The target was a Flavobacterium toxin of the RelE/ParE family, from a type II toxin-antitoxin system, and the sequence used may be only one domain of it.

Target sequence: MARRLIWSVESRNSRKNIFDYWNNRNKSKVYSRKQNLLFNTNLKIVVQLPELGKPTFRKDSKFIIISHFEIIYKITPDEIVVLDIWDTRQKPQDFPIK

The binder was a nanobody, numbered here sequentially along its chain rather than by an antibody scheme.

Starting sequence: QVQLQESGGGLVQAGGSLRLSCAASGTISSIREAGWYRQAPGKERELVASIIRGRFPDYADSVKGRFTISRDNAKNTVYLQMNSLKPEDTAVYYCAVLVTIDDDGTPSNEYWGQGTQVTVSS

Predicted starting complex, target first:
């Protein structure tokens, strides 16, 4: 029926860093817990209808916007793989280019 | 409004190297994805390499191991390092970017460069 939802190592790290930022700023886990529930609810929809996401240059990848977060995911026959998550309310950090 | 300027194309012998640059200028907040396409005469344009948020490069099988896409976020510039060039790599190379106009969920805009010729002689 549905593809499995997989969070990549990179996306789990990004999610943790996002939650650490908001937990520290808010001195509470309430906001992060609510946002995580929102991620899970929307990603269940993505599992059912993966082509509703916004296009990328790659045919096998899409992104969605949830609140002020962007989630980029890859579509395979058996999986929806969350590649990364980005918080648009945090200032861009210097992103290392190797 | 975003403008893309490619540079670095030219004539090179087989086995040689070229580095293409694509500088983005204008009113942008961030580049979500950048890509290099190529089109040889009489052929369909094909995606050669793309990079999502500077971290997730992907390549066409025909260039994997020889080409490297990278990005300098401070300069809003995307690079394609092309090594071990073959005559089959001869094409016009186009830079493309997807950018976010603002942070409130507005759809991404797609922008394209004018292209730069790469010619690889035997």
């Amino acid at each position: 029926m549905a593809r499995r939802l997989i969070w990549s190592v990179e996306s789990r790290n990004s999610r943790k860093n996002i939650f650490d930022y908001w937990n520290n700023r808010n001195k509470s886990k309430v906001y992060s817990r609510k946002q995580n529930l929102l991620f899970n609810t929307n990603l269940k929809i993505v599992v059912q209808l993966p082509e509703l996401g916004k296009p990328t240059f790659r045919k096998d990848s899409k992104f969605i916007i949830i609140s002020h977060f962007e989630i980029i995911y890859k579509i395979t026959p058996d999986e929806i793989v969350v590649l990364d998550i980005w918080d648009t309310r945090q200032k861009p950090q210097d992103f290392p280019i190797k | 409004q975003v403008q893309l300027q490619e540079s670095g194309g030219g004539l090179v012998q087989a086995g040689g190297s070229l580095r293409l640059s694509c500088a983005a200028s204008g009113t942008i907040s961030s580049i979500r994805e950048a890509g290099w396409y190529r089109q040889a005469p009489g052929k369909e344009r094909e995606l050669v390499a793309s990079i999502i948020r500077g971290r997730f490069p992907d390549y066409a099988d025909s260039v994997k191991g020889r080409f490297t896409i990278s990005r300098d976020n401070a300069k809003n510039t995307v690079y394609l390092q092309m090594n071990s060039l073959k005559p089959e790599d001869t094409a016009v190379y186009y830079c493309a970017v997807l950018v976010t106009i603002d942070d409130d969920g507005t759809p991404s805009n797609e922008y394209w460069g004018q292209g730069t010729q790469v010619t690889v002689s035997s």

The site on the target included a loop from Lys54 to Arg58, the strand residues Phe63, Ile65, Glu70, Ile72 and Leu83 to Trp86, and the helix residues Glu10 and Ser14. All structures and outcomes below were predicted by computation, and none was measured. Each mutant was made from the running best, initially the starting design, and compared with it.

## Mutant 1: R53K and D103N

Following R53K in CDR2 and D103N in CDR3, the binder was predicted to bind about as strongly as before. Arg53 had formed a salt bridge with target Glu70 and rested against Trp86. Lysine kept only the Trp86 contact, and Asn103 lost a faint touch on Thr88. The pose shifted, bringing binder Ile31 to target Phe95 and binder Arg71 into a salt bridge with Asp94, which may have offset the losses. Neither mutation was kept.

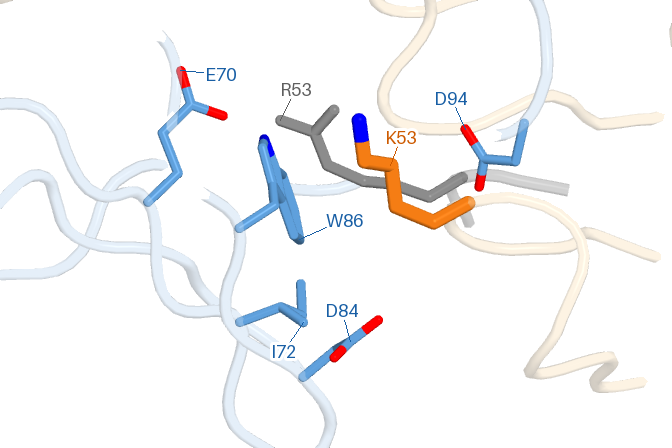
R53K near target Glu70 and Trp86, with the old side chain gray, the new one orange and the target's residues blue. In every panel, a dashed line is a polar contact in that particular model; the text goes by what most predictions agree on, which may be fewer bonds.

## Mutant 2: S50K, D58E and P107V

Computationally, the binder carrying S50K, D58E and P107V compared very unfavorably with the running best. In CDR2, Ser50 had hydrogen-bonded to target Arg58 and Asp58 had lain against it, while Pro107 in CDR3 had grazed Lys54. The mutant could not be placed reliably. A long, positive lysine beside an arginine was a plausible cause, though the mutations were not tested separately.

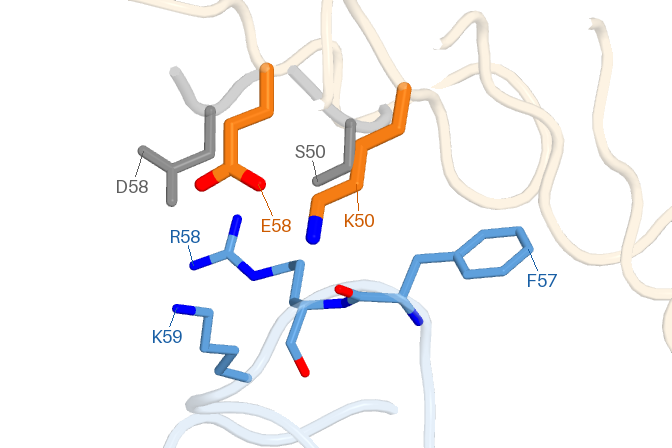
S50K and D58E beside target Phe57, Arg58 and Lys59.

## Mutant 3: G35D and A96S

The G35D, A96S mutant was expected to bind far more weakly than the running best. Gly35 in CDR1 and Ala96 in CDR3 had both bordered target Phe57, glycine only lightly. No dependable pose emerged. Both mutations added bulk and polarity beside an aromatic ring, which probably preferred roomy, nonpolar surroundings.

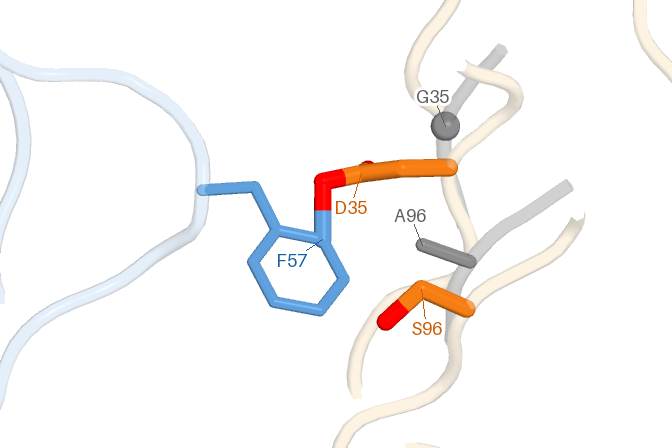
A96S and G35D around target Phe57.

## Mutant 4: S50I, I51P and F56A

With S50I, I51P and F56A, all in CDR2, predicted affinity fell sharply, and the binder's placement became uncertain. Isoleucine lacked the hydroxyl that Ser50 had offered target Arg58. Alanine removed the ring that had covered Glu10 and Asp84, and proline at position 51, previously just brushing Arg58, could have distorted the backbone. Any of these might have contributed.

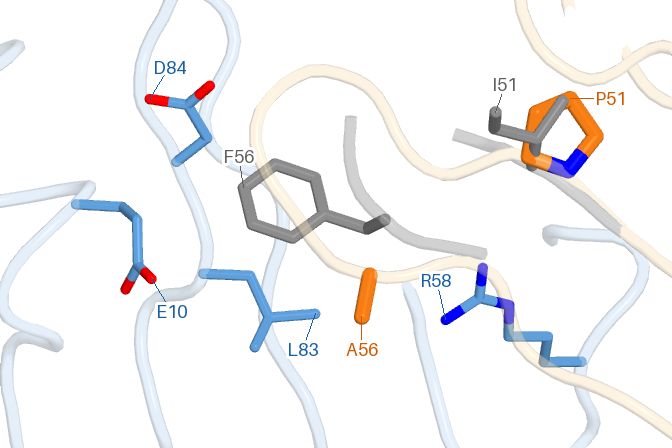
F56A and I51P laid onto the earlier design's pose, with target Glu10, Arg58, Leu83 and Asp84.

## Mutant 5: R32K, E33R and R55L

In the model, R32K and E33R in CDR1, together with R55L in CDR2, appeared to compromise binding severely. Arg32 had formed a salt bridge with target Glu70, as had Arg55 with Asp84. Glu33 had lain against Thr56 and Phe57, hydrogen-bonding to the latter's backbone. No trustworthy pose remained to inspect, but reversing the charge at position 33, close to target Arg58, was one reasonable suspect.

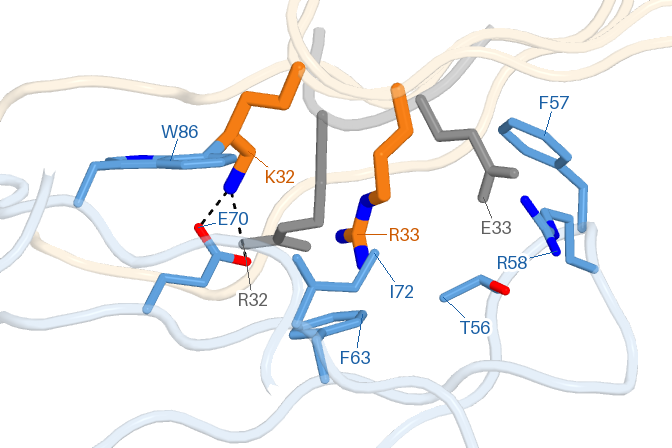
E33R and R32K near target Thr56, Phe57, Arg58, Phe63 and Glu70.

## Mutant 6: R55E and D103M

After R55E and D103M, modelled binding was about as strong as before. Glu55 gave up the salt bridge to target Asp84 and sat near the like charge of Glu10, while Met103 lost the slight contact with Thr88. The pose shifted, but the contacts did not explain this tolerance. The Asp84 salt bridge seemed dispensable in this design, which remained the running best.

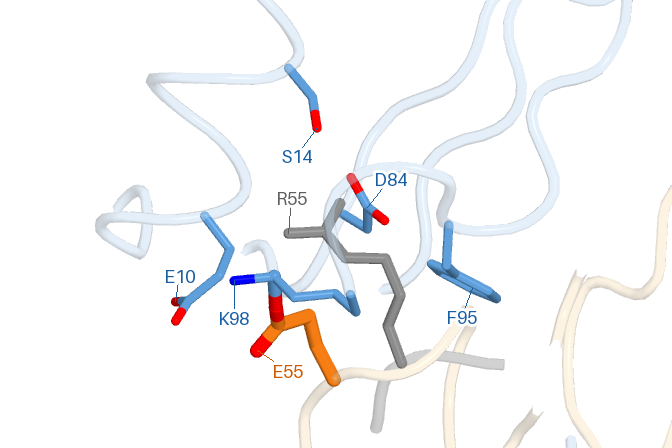
R55E with target Glu10, Ser14 and Asp84.

## Mutant 7: I51V, R53K and P57F

The binder carrying I51V, R53K and P57F in CDR2 compared unfavorably with the running best in the calculations, and its pose was unreliable. Ile51 and Pro57 had only skimmed target Arg58, whereas Arg53 had engaged Glu70 and Trp86. Since R53K was tolerated in mutant 1, suspicion fell on the other mutations or the combination, perhaps through a change in loop shape.

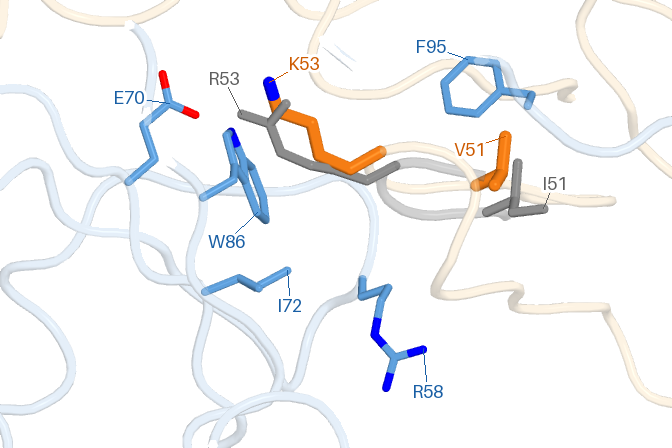
R53K and I51V near target Arg58, Glu70 and Trp86.

## Mutant 8: F56L and G105P

The mutant with F56L in CDR2 and G105P in CDR3 was predicted to bind more strongly than the running best. Leu56 kept the backbone hydrogen bond to target Arg58 and the contact with Asp84, but exchanged Glu10 for Ile72 and Leu83, nonpolar partners that plausibly suited it. Position 105 went from grazing Ile65 to grazing Lys54, and proline may have stiffened the loop. Binder Leu47 also reached Arg58, and Arg55 reached Trp86. Both mutations were carried forward.

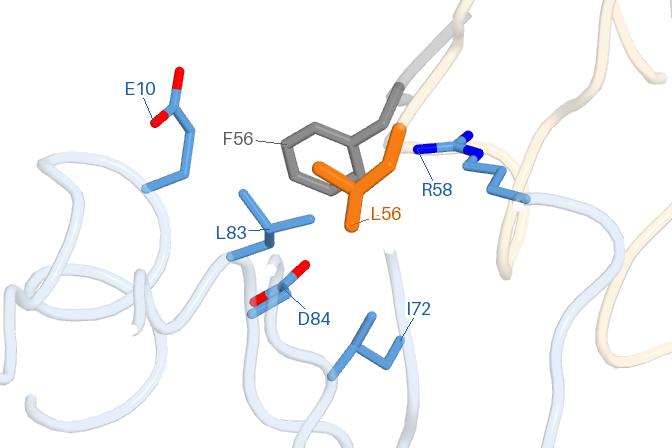
F56L among target Glu10, Arg58, Ile72, Leu83 and Asp84.

## Mutant 9: R32F, I51Q and I52W

With R32F in CDR1 and I51Q and I52W in CDR2, computed affinity improved over the running best. Phe32 traded the salt bridge with target Glu70 for packing against both Glu70 and Phe63. Ile52 had met Arg58 and Ile72, whereas the larger Trp52 spread across Glu70, Ile72 and Asp84 to Trp86. Gln51 lost its light touch on Arg58.

As the pose shifted, binder Asp58 formed a salt bridge with target Arg58, Pro105 met Ile65 and Pro107 met Phe63. Binder Tyr37 left Phe57, and Ser50 and Leu56 lost their hydrogen bonds to Arg58. Broader aromatic coverage of the strands presumably outweighed those losses. This mutant became the running best.

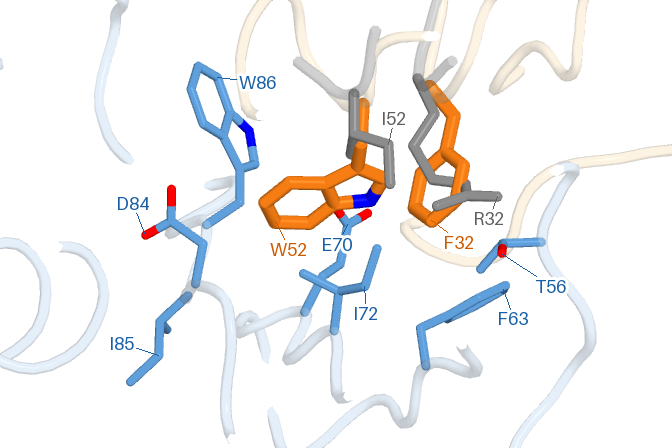
I52W and R32F against target Phe63, Glu70, Ile72 and Trp86.

## Mutant 10: Q51I and W52F

According to the model, Q51I and W52F appeared to boost binding. The restored Ile51 again brushed target Arg58. Phe52 gave up tryptophan's reach toward Trp86 and settled against Thr56, Arg58 and Ile72. Binder Phe32 gained Ile72, Tyr37 returned to Phe57, and Ser50 made a backbone hydrogen bond with Arg58. The Asp58 salt bridge was lost, as were the contacts of Leu56 with Ile72 and Pro105 with Ile65. The smaller ring may have let the binder sit better against the target loop. Both mutations were kept.

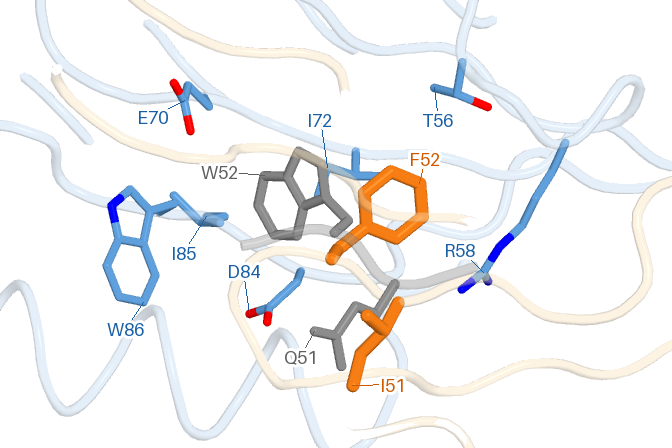
W52F and Q51I with target Thr56, Arg58, Ile72 and Trp86.

## Mutant 11: R53E and L98Y

Following R53E in CDR2 and L98Y in CDR3, the binder was predicted to bind much more weakly. Glu53 still touched target Trp86, but the salt bridge to Glu70 became a close approach of like charges. Tyr98 kept leucine's contact with Phe57 and added Thr56. Repulsion was the likelier explanation, although the bulkier tyrosine could not be excluded.

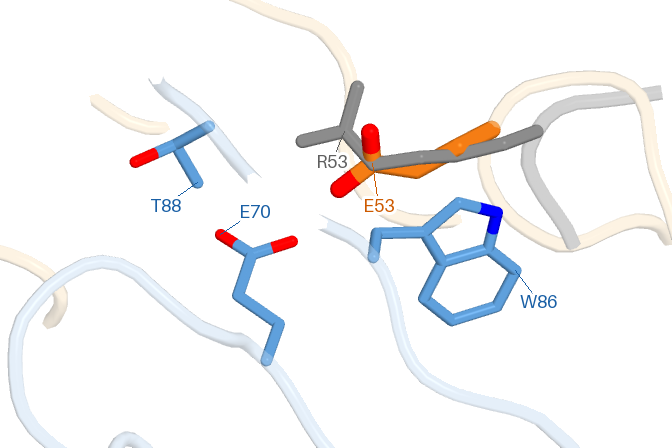
R53E beside target Glu70, Trp86 and Thr88.

## Mutant 12: L56I and P107F

Computationally, the binder carrying L56I and P107F bound comparably to the running best. Ile56 reproduced leucine's contacts with target Glu10, Leu83 and Asp84, and its backbone hydrogen bond to Arg58. Phe107 lost proline's contact with Phe63. In the shifted pose, binder Thr100 hydrogen-bonded to Glu70, Pro105 met Ile65, and Thr106 swapped packing against Lys54 for a backbone hydrogen bond, possibly compensating. The running best was unchanged.

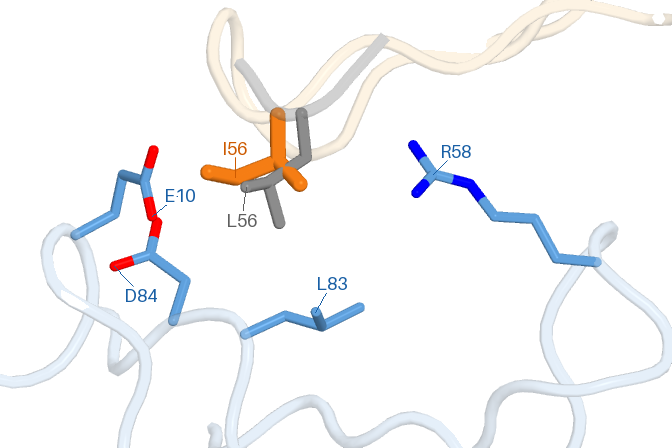
L56I with target Glu10, Arg58, Leu83 and Asp84.

## Mutant 13: F52N and R55Y

The F52N, R55Y mutant was expected to show far weaker binding than the running best. The small, polar Asn52 left target Thr56, Arg58 and Ile72 and touched only Trp86. Arg55 had hydrogen-bonded to Ser14, paired with Asp84 and leaned on Trp86, whereas tyrosine found no lasting partner. Binder Leu47 and Ser50 also lost interactions with Arg58, and Leu56 left Leu83. Given the earlier tolerance at position 55, losing the nonpolar side chain at 52 may have mattered more.

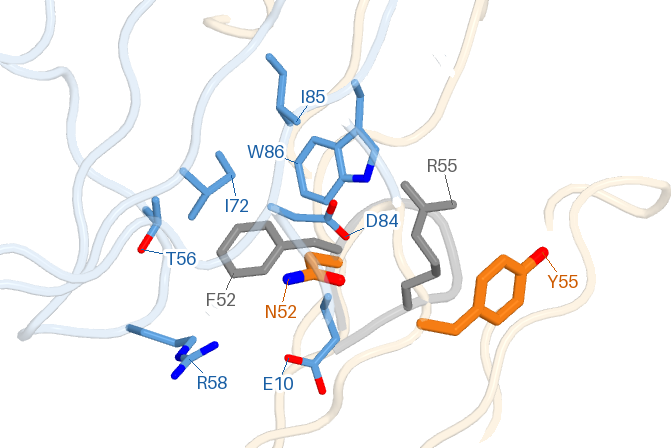
F52N and R55Y near target Thr56, Arg58, Ile72, Asp84 and Trp86.

## Mutant 14: F32R, R55G and L56F

With F32R, R55G and L56F, predicted affinity diminished versus the running best. Arg32 regained the salt bridge to target Glu70 but lost Ile72, and Phe56 lost Leu83. Gly55 shed arginine's contacts and merely grazed Ile97. The pose shifted, and although binder Leu98 gained Thr56, Thr106 left Lys54 and Pro107 left Phe63. The result fitted a preference for nonpolar coverage at positions 32 and 56, but the glycine could also have accounted for it.

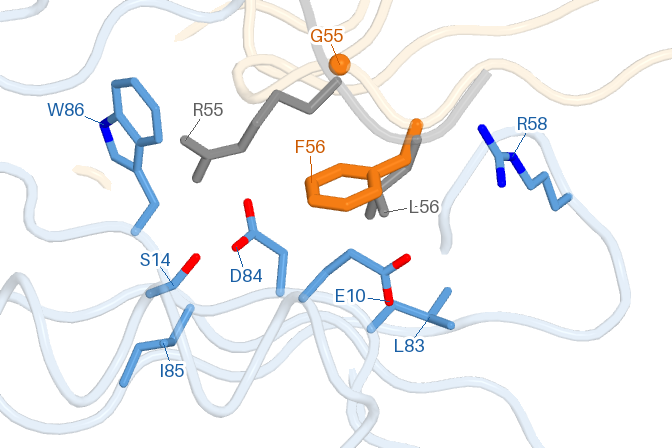
L56F and R55G with target Glu10, Ser14, Leu83, Asp84 and Trp86.

## Mutant 15: T100G and P107L

In the calculations, T100G and P107L, both in CDR3, appeared to weaken binding greatly. Neither threonine nor glycine at position 100 held a stable contact, and Leu107 left target Phe63 to skim Lys54. Binder Phe32 lost Ile72, and Leu47 and Ser50 lost interactions with Arg58, despite new contacts from Glu33 to Arg58 and Leu98 to Thr56. Adding a glycine while removing a proline may have made the loop too flexible.

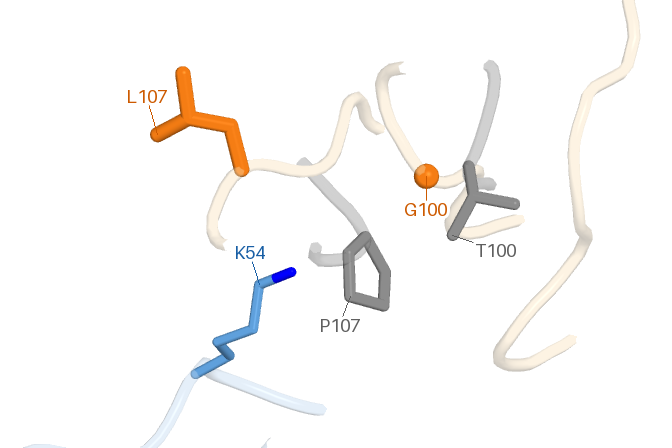
P107L and T100G near target Lys54, with the old binder laid onto the new pose.

## Mutant 16: G35D and P107I

After G35D and P107I, modelled binding was much weaker. Asp35 pressed against target Phe57, which glycine had scarcely touched, and Ile107 lost Phe63. The pose shifted, pulling framework residues Tyr37 and Leu47 off Phe57 and Glu33 off Thr56, while binder Phe32 gained Trp86 and Thr100 gained Phe63 and Glu70. Because mutant 3 also carried G35D, and mutant 12 tolerated losing Pro107, a charge crowding Phe57 was the more probable cause.

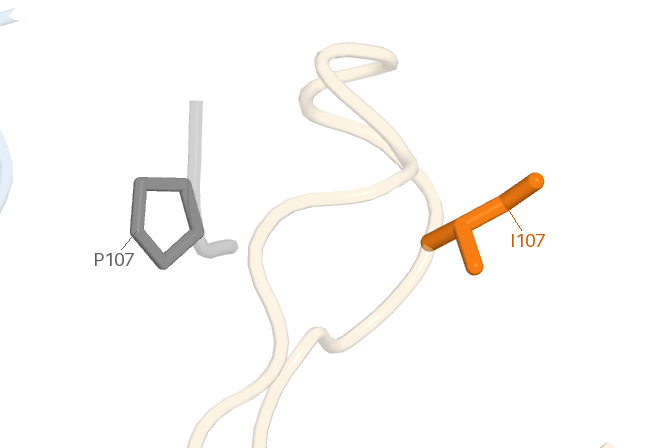
P107I, with the old binder laid onto the new pose and no target residue close enough to draw.

## What the predictions favored

The best design overall was mutant 10, which differed from the start by R32F, I52F, F56L and G105P. It was predicted to bind far better than the starting design, with a confidently modelled interface.

Final sequence: QVQLQESGGGLVQAGGSLRLSCAASGTISSIFEAGWYRQAPGKERELVASIFRGRLPDYADSVKGRFTISRDNAKNTVYLQMNSLKPEDTAVYYCAVLVTIDDDPTPSNEYWGQGTQVTVSS

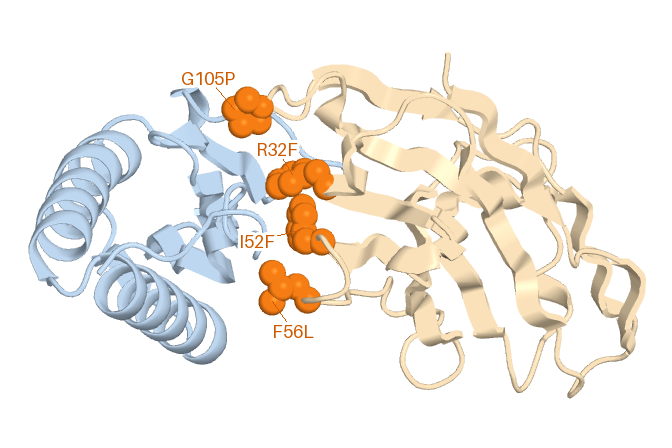
The whole final complex, with the target pale blue, the binder pale orange and the side chains that differ from the start as orange spheres.

Since mutations always came in groups, the preferences at single positions remained inferences. The predictions favored enclosing target Phe57 with binder Glu33, Tyr37, Leu47, Ala96, Leu98 and Glu110, with glycine at 35 leaving room. Beside it, target Arg58 was held by the small, hydrogen-bonding Ser50 and the backbone of residue 56.

Over the target's strands, they favored nonpolar side chains: phenylalanine at 32 against Phe63 and Ile72, phenylalanine at 52 between Arg58 and Ile72, and leucine or isoleucine at 56 against Leu83. A positive residue at 53 suited Glu70 and Trp86. Arg55 served Ser14 and Asp84, though it seemed replaceable early on, and the favored CDR3 had prolines at 105 and 107.

The changes to avoid, as the predictions suggested, were added charge or polarity around target Phe57, large or positive residues at binder position 50, a positive residue at 33, an acid at 53 facing Glu70, small side chains at 52 or 56, and a looser CDR3.